Designing a minibinder for a cation transport regulator

The target is a cation transport regulator from Hyphomicrobiales.

Target sequence: MPYPSNADLPPAVRHHLPPRAQDLYREAFNDAWASYAGDERREEIAHRTAWAAVKRYFHKGAAGQWEPNVHESNPAPPGGASI

Starting binder: DDDDDEDLSEQDLDYLREMKNWTEDDKEFSKDLWKWIVKRKLKMVLSPKSNYSPRLKRRIVRTARRFNRAANRPIVDIDELGRLFLKFMRLVRQ

Structure prediction before any mutation:
Amino acid sequence: MPYPSNADLPPAVRHHLPPRAQDLYREAFNDAWASYAGDERREEIAHRTAWAAVKRYFHKGAAGQWEPNVHESNPAPPGGASI
Amino acid sequence: DDDDDEDLSEQDLDYLREMKNWTEDDKEFSKDLWKWIVKRKLKMVLSPKSNYSPRLKRRIVRTARRFNRAANRPIVDIDELGRLFLKFMRLVRQ
């Protein structure tokens, strides 16, 4: 069950992550979902892949909100999981 | 009720092993996500449209109750919670 929009994402994602991180989560989730068709752990793998993708580019700031990692050059957003 | 580890696959055991390296943010996110998944799946299992046997439904409900108790403790043991989540998901897939 891929997520066509950020409004469809689980509350844990929508309530904890800012919109850019939600975009990344959704994109990584949908890519992993397609890649693991037929695997009984498809949903778990896709959620784990999406969360790992978010953490690659975002961190939790001192105020408890997720914000982009600071970098001299902006990393390209992943077009899905790199693997 | 000695079936916790015996019900888990090699992939489930690998997942639990990876959890030992989780940060507190990983644990908090996963706990909230798992609670939502369990709630959603339990609604589906208990729907009149589902085809679960009464025995399997009882096992699923019992495991969900154990999960919810573990998830709502003041200090959450993420290994315990993860085992209950994975067992719940295996039962739902049967």

The structures and changes in binding described here are all computed predictions, not measurements.

Is the K43A variant worth synthesizing for tighter binding? The binder's K43, in helix 2, has no lasting contact with the target. Probably not, as predicted binding is about the same. Alanine makes no contact either, so the interface seems to have little use for this side chain. The starting design remains the template, the design on which each new variant is built.

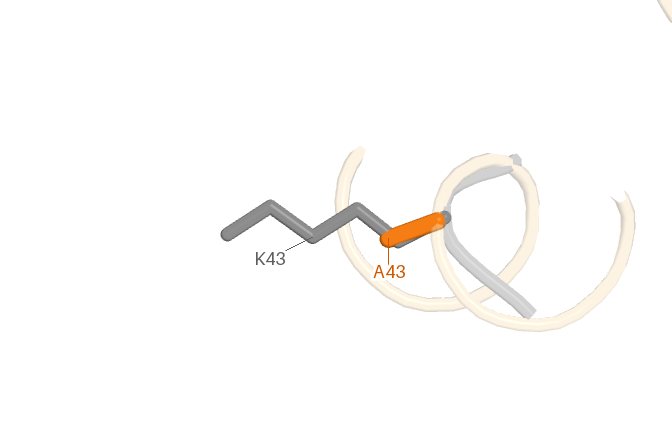
K43A is shown with the old side chain gray and the new one orange, while target residues, blue in these close-ups, are too distant to appear. The close-ups each come from a single predicted structure, whose polar contacts are dashed; only those that persist from model to model count as bonds in the text.

Does D26N/E28W/M89Q make the binder stick better? In helix 2, D26 hydrogen-bonds to the target's W51 and forms a salt bridge with its K55, while E28 pairs with its K60. M89, in helix 4, rests against target E44. No, predicted binding is much worse. N26 keeps the hydrogen bond, W28 lies against target H16, W51 and W66, and Q89 hydrogen-bonds to E44. But both salt bridges vanish, as does one between binder D25 and K60. The new contacts probably cannot repay the lost charge pairing.

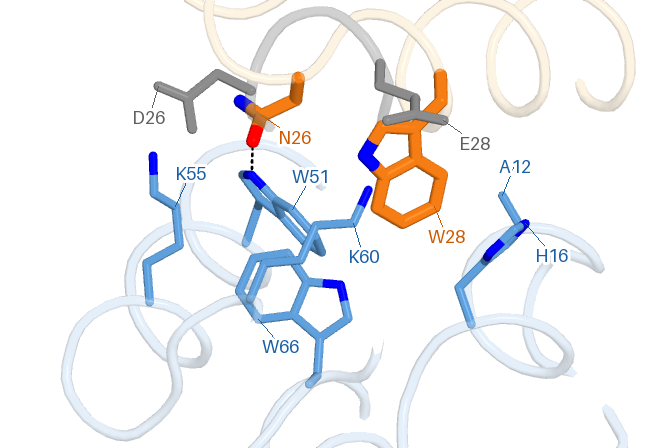
E28W and D26N are shown with target H16, W51, K55, K60 and W66.

What is the impact of E18R/M89R/R90Q? Of these binder residues, only M89 has a steady contact, with target E44. Negative, most likely: the variant is predicted to bind less well. R18 grazes target I83 and Q90 stays off the interface. R89 forms a salt bridge with E44, while the binder's R93 switches from E44 to target E40. The new arginine may simply take over a partner already in use, though that alone does not explain the decline.

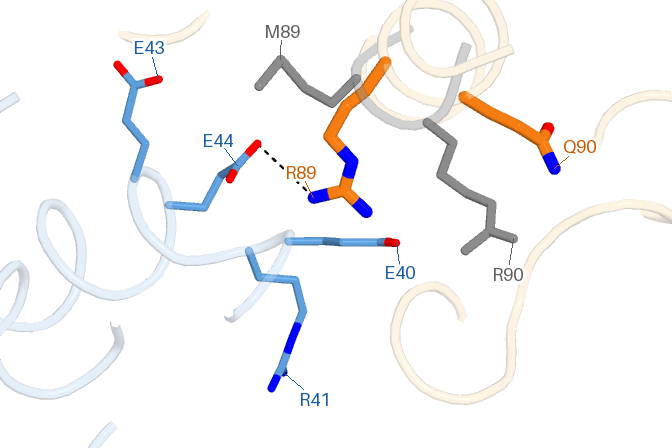
M89R and R90Q are shown near target E40, R41, E43 and E44.

Does S9T/E18M/D26N give a stronger binder, a weaker one, or no change? The binder's S9, in a loop, and E18, in helix 1, have no regular partners, while D26 holds target W51 and K55. A much weaker binder, by prediction. T9 brushes target R41, M18 leans on R48, and N26 hydrogen-bonds to both W51 and K55. A neutral amide cannot replace a salt bridge, which makes D26N the main suspect, although it is not tested alone.

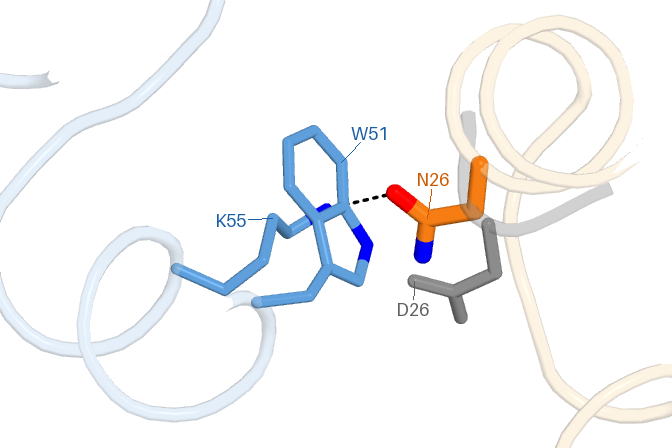
D26N is shown with target W51 and K55.

Would Y15H/D26T/E28K be worth making? The binder's Y15, in helix 1, lies against target R48, and D26 and E28 pair with the target's K55 and K60. No, it is predicted to bind far worse, and the model cannot place it reliably on the target. Removing one acid and turning another into lysine plausibly spoils the match with this positively charged patch.

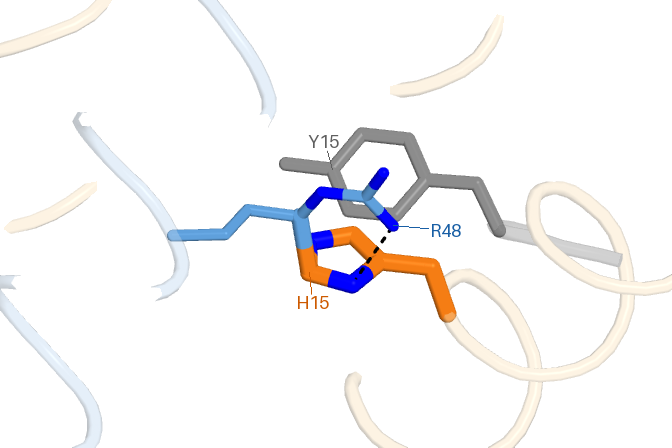
Y15H is shown with target R48.

Does E18F/F29I/F85R improve the binder's grip? F29, in helix 2, nestles among the target's A12, V13, Y25 and W51. Binder F85 just reaches target E44, and E18 has no steady partner. No, predicted binding falls sharply, and no dependable bound arrangement emerges. A shorter, branched isoleucine may fill the ring's space poorly, while arginine in place of F85 could disturb the binder's own packing.

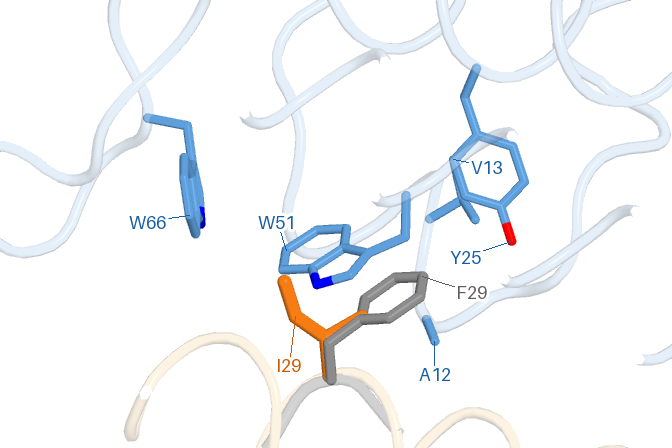
F29I is shown with target A12, V13, Y25, W51 and W66, with the variant overlaid on the template's pose.

How does Q11T/D25Y/D32N affect binding? The binder's Q11 rests on target R41, D25 lies against W66 and pairs with K60, and D32 hydrogen-bonds to H16. The predicted effect is strongly negative. The new tyrosine touches target W51, K60 and W66, but K60 loses its salt bridges to both D25 and E28. T11 and N32 only skim the target. Once again, extra aromatic contact seems a poor trade for charge pairs and hydrogen bonds.

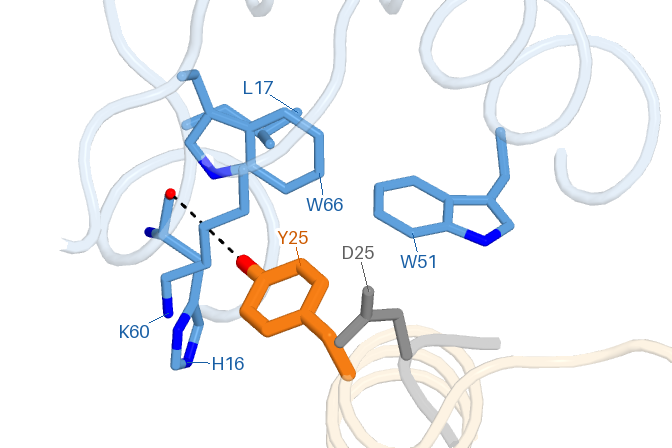
D25Y is shown with target H16, L17, W51, K60 and W66.

Where does S30H belong: stronger, weaker or unchanged? The binder's S30 sits in helix 2 with no consistent target contact. Stronger, according to the prediction. Histidine reaches the target's W51, and its ring probably adds packing that the small serine cannot supply. Elsewhere, binder D14 gains a salt bridge with target R48, while E28 loses its bridge to K60. This variant becomes the template.

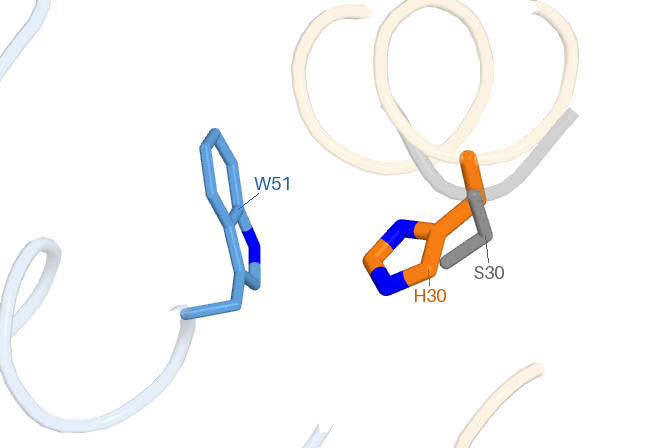
S30H is shown with target W51.

Is W22M a good candidate for synthesis? W22 lies in a binder loop and makes no sustained contact with the target. No, its predicted binding is far worse. Methionine makes no contact either. Binder D26 gains packing against target W51, and the bridge from D14 to target R48 disappears, but these shifts hardly explain so large a loss. The tryptophan may brace the turn leading into helix 2.

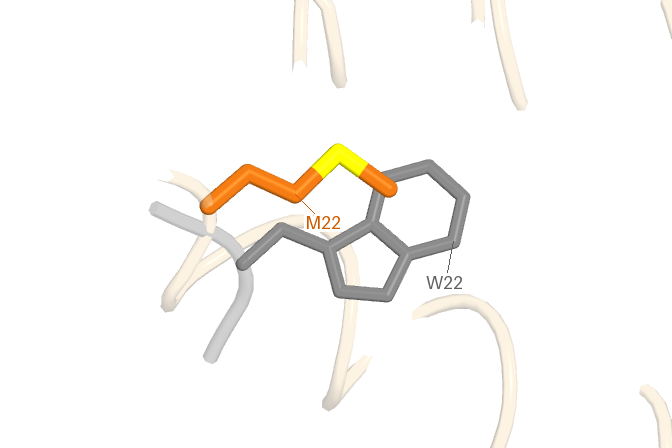
W22M is shown with no target residue close enough to draw.

Does F29M help the binder hold on? In the template, F29 touches the target's A12, V13, H16, Y25 and W51. No, it makes predicted binding much worse. Methionine keeps H16 and W51 but loses A12, V13 and Y25. Since this mutation stands alone, it is good evidence that being hydrophobic is not enough here. The pocket appears to need the broad, flat shape of the phenyl ring.

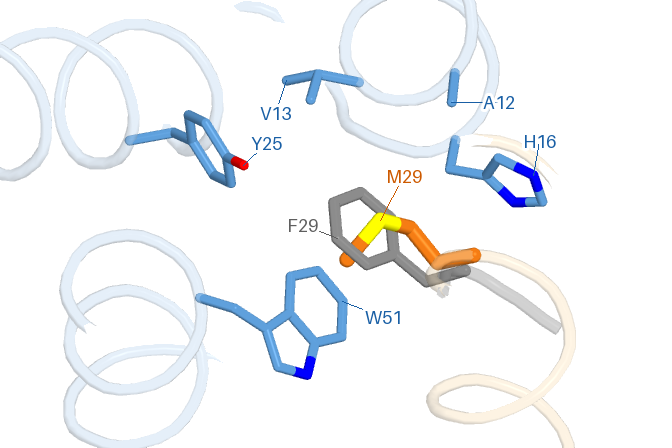
F29M is shown with target A12, V13, H16, Y25 and W51.

What does E18V/L33A/R93L do to binding? In this template, binder E18 forms a salt bridge with target R48. L33 fits against the target's P10 and H47, and R93 lies by its E40 and R41 while pairing with E44. The predicted impact is heavily negative, with no trustworthy placement on the target. Losing charge pairs while shrinking a central hydrophobic side chain is a plausible cause, but the contributions cannot be separated.

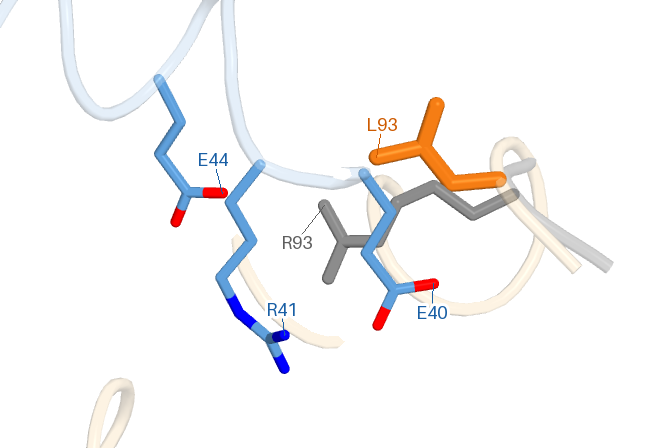
R93L is shown with target E40, R41 and E44, with the variant superimposed on the template's pose.

Is E18R/F29E/L33F stronger, weaker or the same? Binder E18 pairs with target R48, F29 fills the pocket beside target W51, and L33 meets P10 and H47. Far weaker, the prediction says, and how it would dock is uncertain. Glutamate would put a charge into a largely nonpolar pocket, arginine would face another arginine, and phenylalanine may crowd the space that leucine fits.

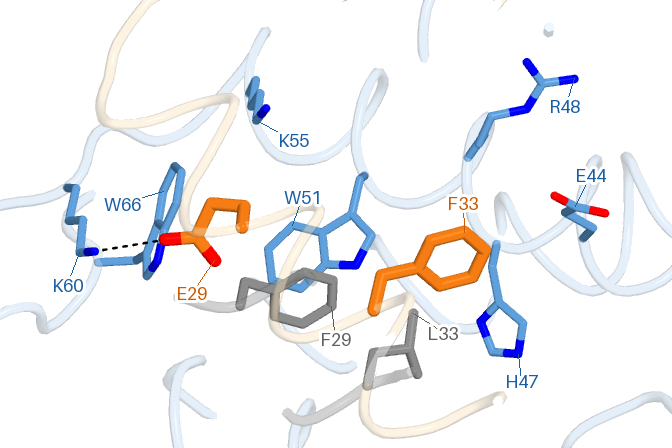
F29E and L33F are shown with target residues including H47, R48, W51 and K55.

Should K49D be made in the hope of tighter binding? The binder's K49 is a loop residue without a steady target partner. Probably not, since computed binding looks unchanged. Aspartate also stays clear of the target, although binder Q11 picks up a contact with target I45. The charge reversal is probably too remote to matter, and it is not carried forward.

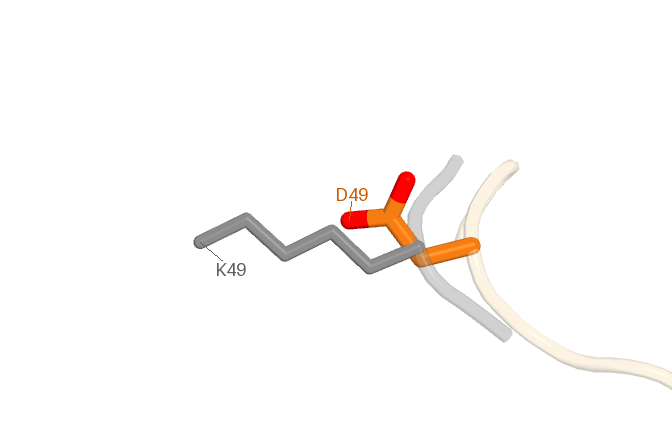
K49D is shown with no target residue near enough to appear.

Does Q11E/Y15L/L86F make the binder stick better? Binder Q11 lies against target R41 and hydrogen-bonds to it, Y15 rests on R48, and L86, in helix 4, grazes E44. Yes, predicted binding improves. E11 forms a salt bridge with R41, L15 keeps the packing against R48, and F86 has no steady target contact. The gain comes despite binder D14 and E18 losing their bridges to R48. The new charge pair is an appealing explanation, but no mutation can be credited individually. This variant is the new template.

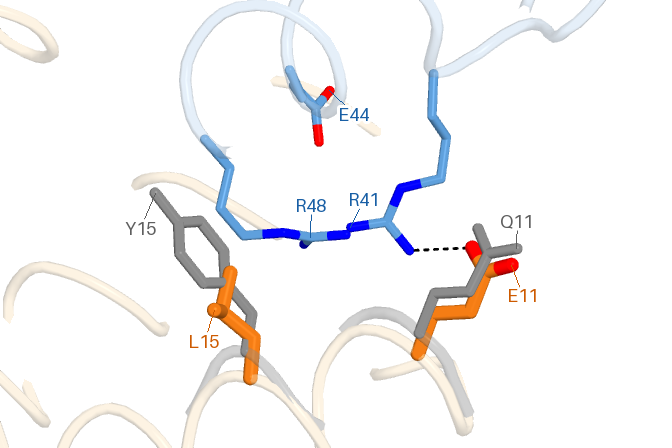
Q11E and Y15L are shown with target R41, E44 and R48.

How would you describe the impact of W34M? The binder's W34 is in helix 2 and has no persistent contact with the target. Very negative, in the prediction. Methionine has none either, so the contacts do not account for the result. As with W22, the large ring may support the binder's own fold and keep its binding helix in position.

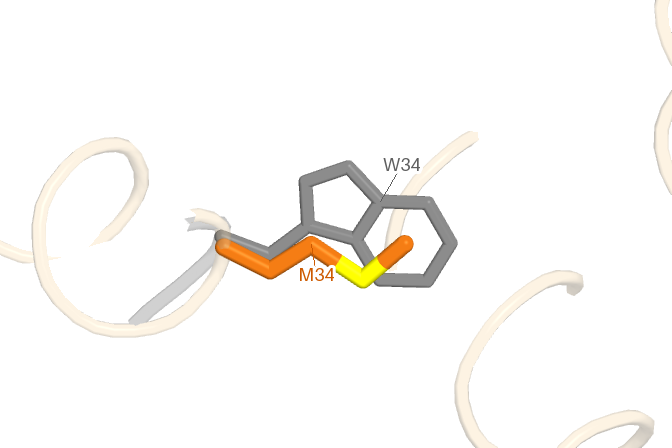
W34M is shown with no target residue within drawing range.

Does D26N/F29Y/F85I strengthen binding, weaken it or leave it alone? Binder D26 holds target W51 and K55, F29 occupies its pocket, and F85 now has no regular target contact. It is predicted to weaken binding greatly, leaving no reliable model of the complex. Tyrosine's hydroxyl may not fit the pocket, and asparagine again removes the charge facing K55. Either could be responsible, as could F85I.

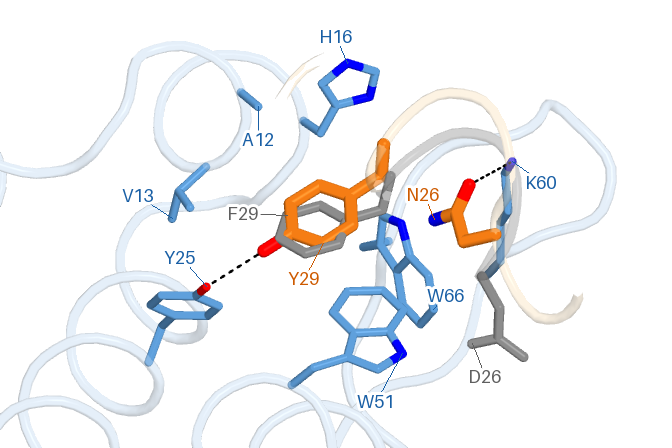
F29Y and D26N are shown with target residues including A12, V13, H16, Y25 and W51.

The best design overall carries Q11E/Y15L/S30H/L86F. It is predicted to bind far better than the starting design, and its interface is modelled with confidence.

Final binder: DDDDDEDLSEEDLDLLREMKNWTEDDKEFHKDLWKWIVKRKLKMVLSPKSNYSPRLKRRIVRTARRFNRAANRPIVDIDELGRLFFKFMRLVRQ

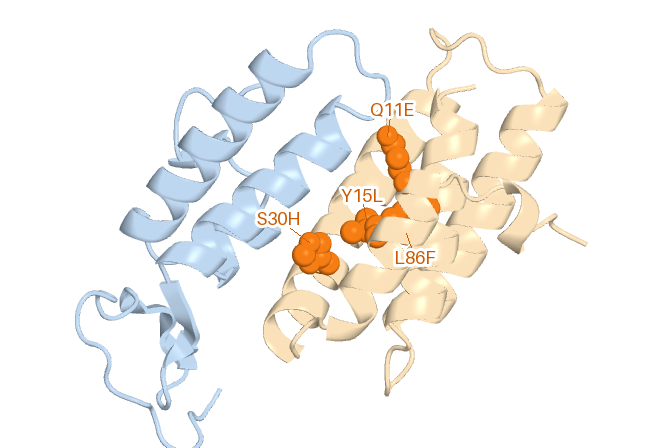
The final complex is shown with the target pale blue, the binder pale orange and the side chains that differ from the start as orange spheres.

The predictions favor an interface built around the binder's helix 2. Its center wants phenylalanine at 29, in the pocket formed by target A12, V13, H16, Y25 and W51, and benefits from histidine at 30 against W51. Binder L33 and W36 extend the nonpolar surface over target P10, though L33 is only changed alongside other residues and W36 is untested.

Around that center, the favored designs match the target's charges. Binder D25 and D26 pair with target K60 and K55, and D32 hydrogen-bonds to H16. On helix 1, E11 and D12 meet target R41, while L15 lies against R48. The target's acidic E43 is met by binder R40 and K41, and its E44 by R93, with M89 packed alongside.

The predictions argue against replacing F29, even with another hydrophobic residue, and against neutralizing D25 or D26, although the evidence for those acids comes from combined mutations. They also favor keeping binder W22 and W34. Some residues away from the interface, such as K43 and K49, tolerate change, but a lack of target contact does not make a large aromatic side chain expendable.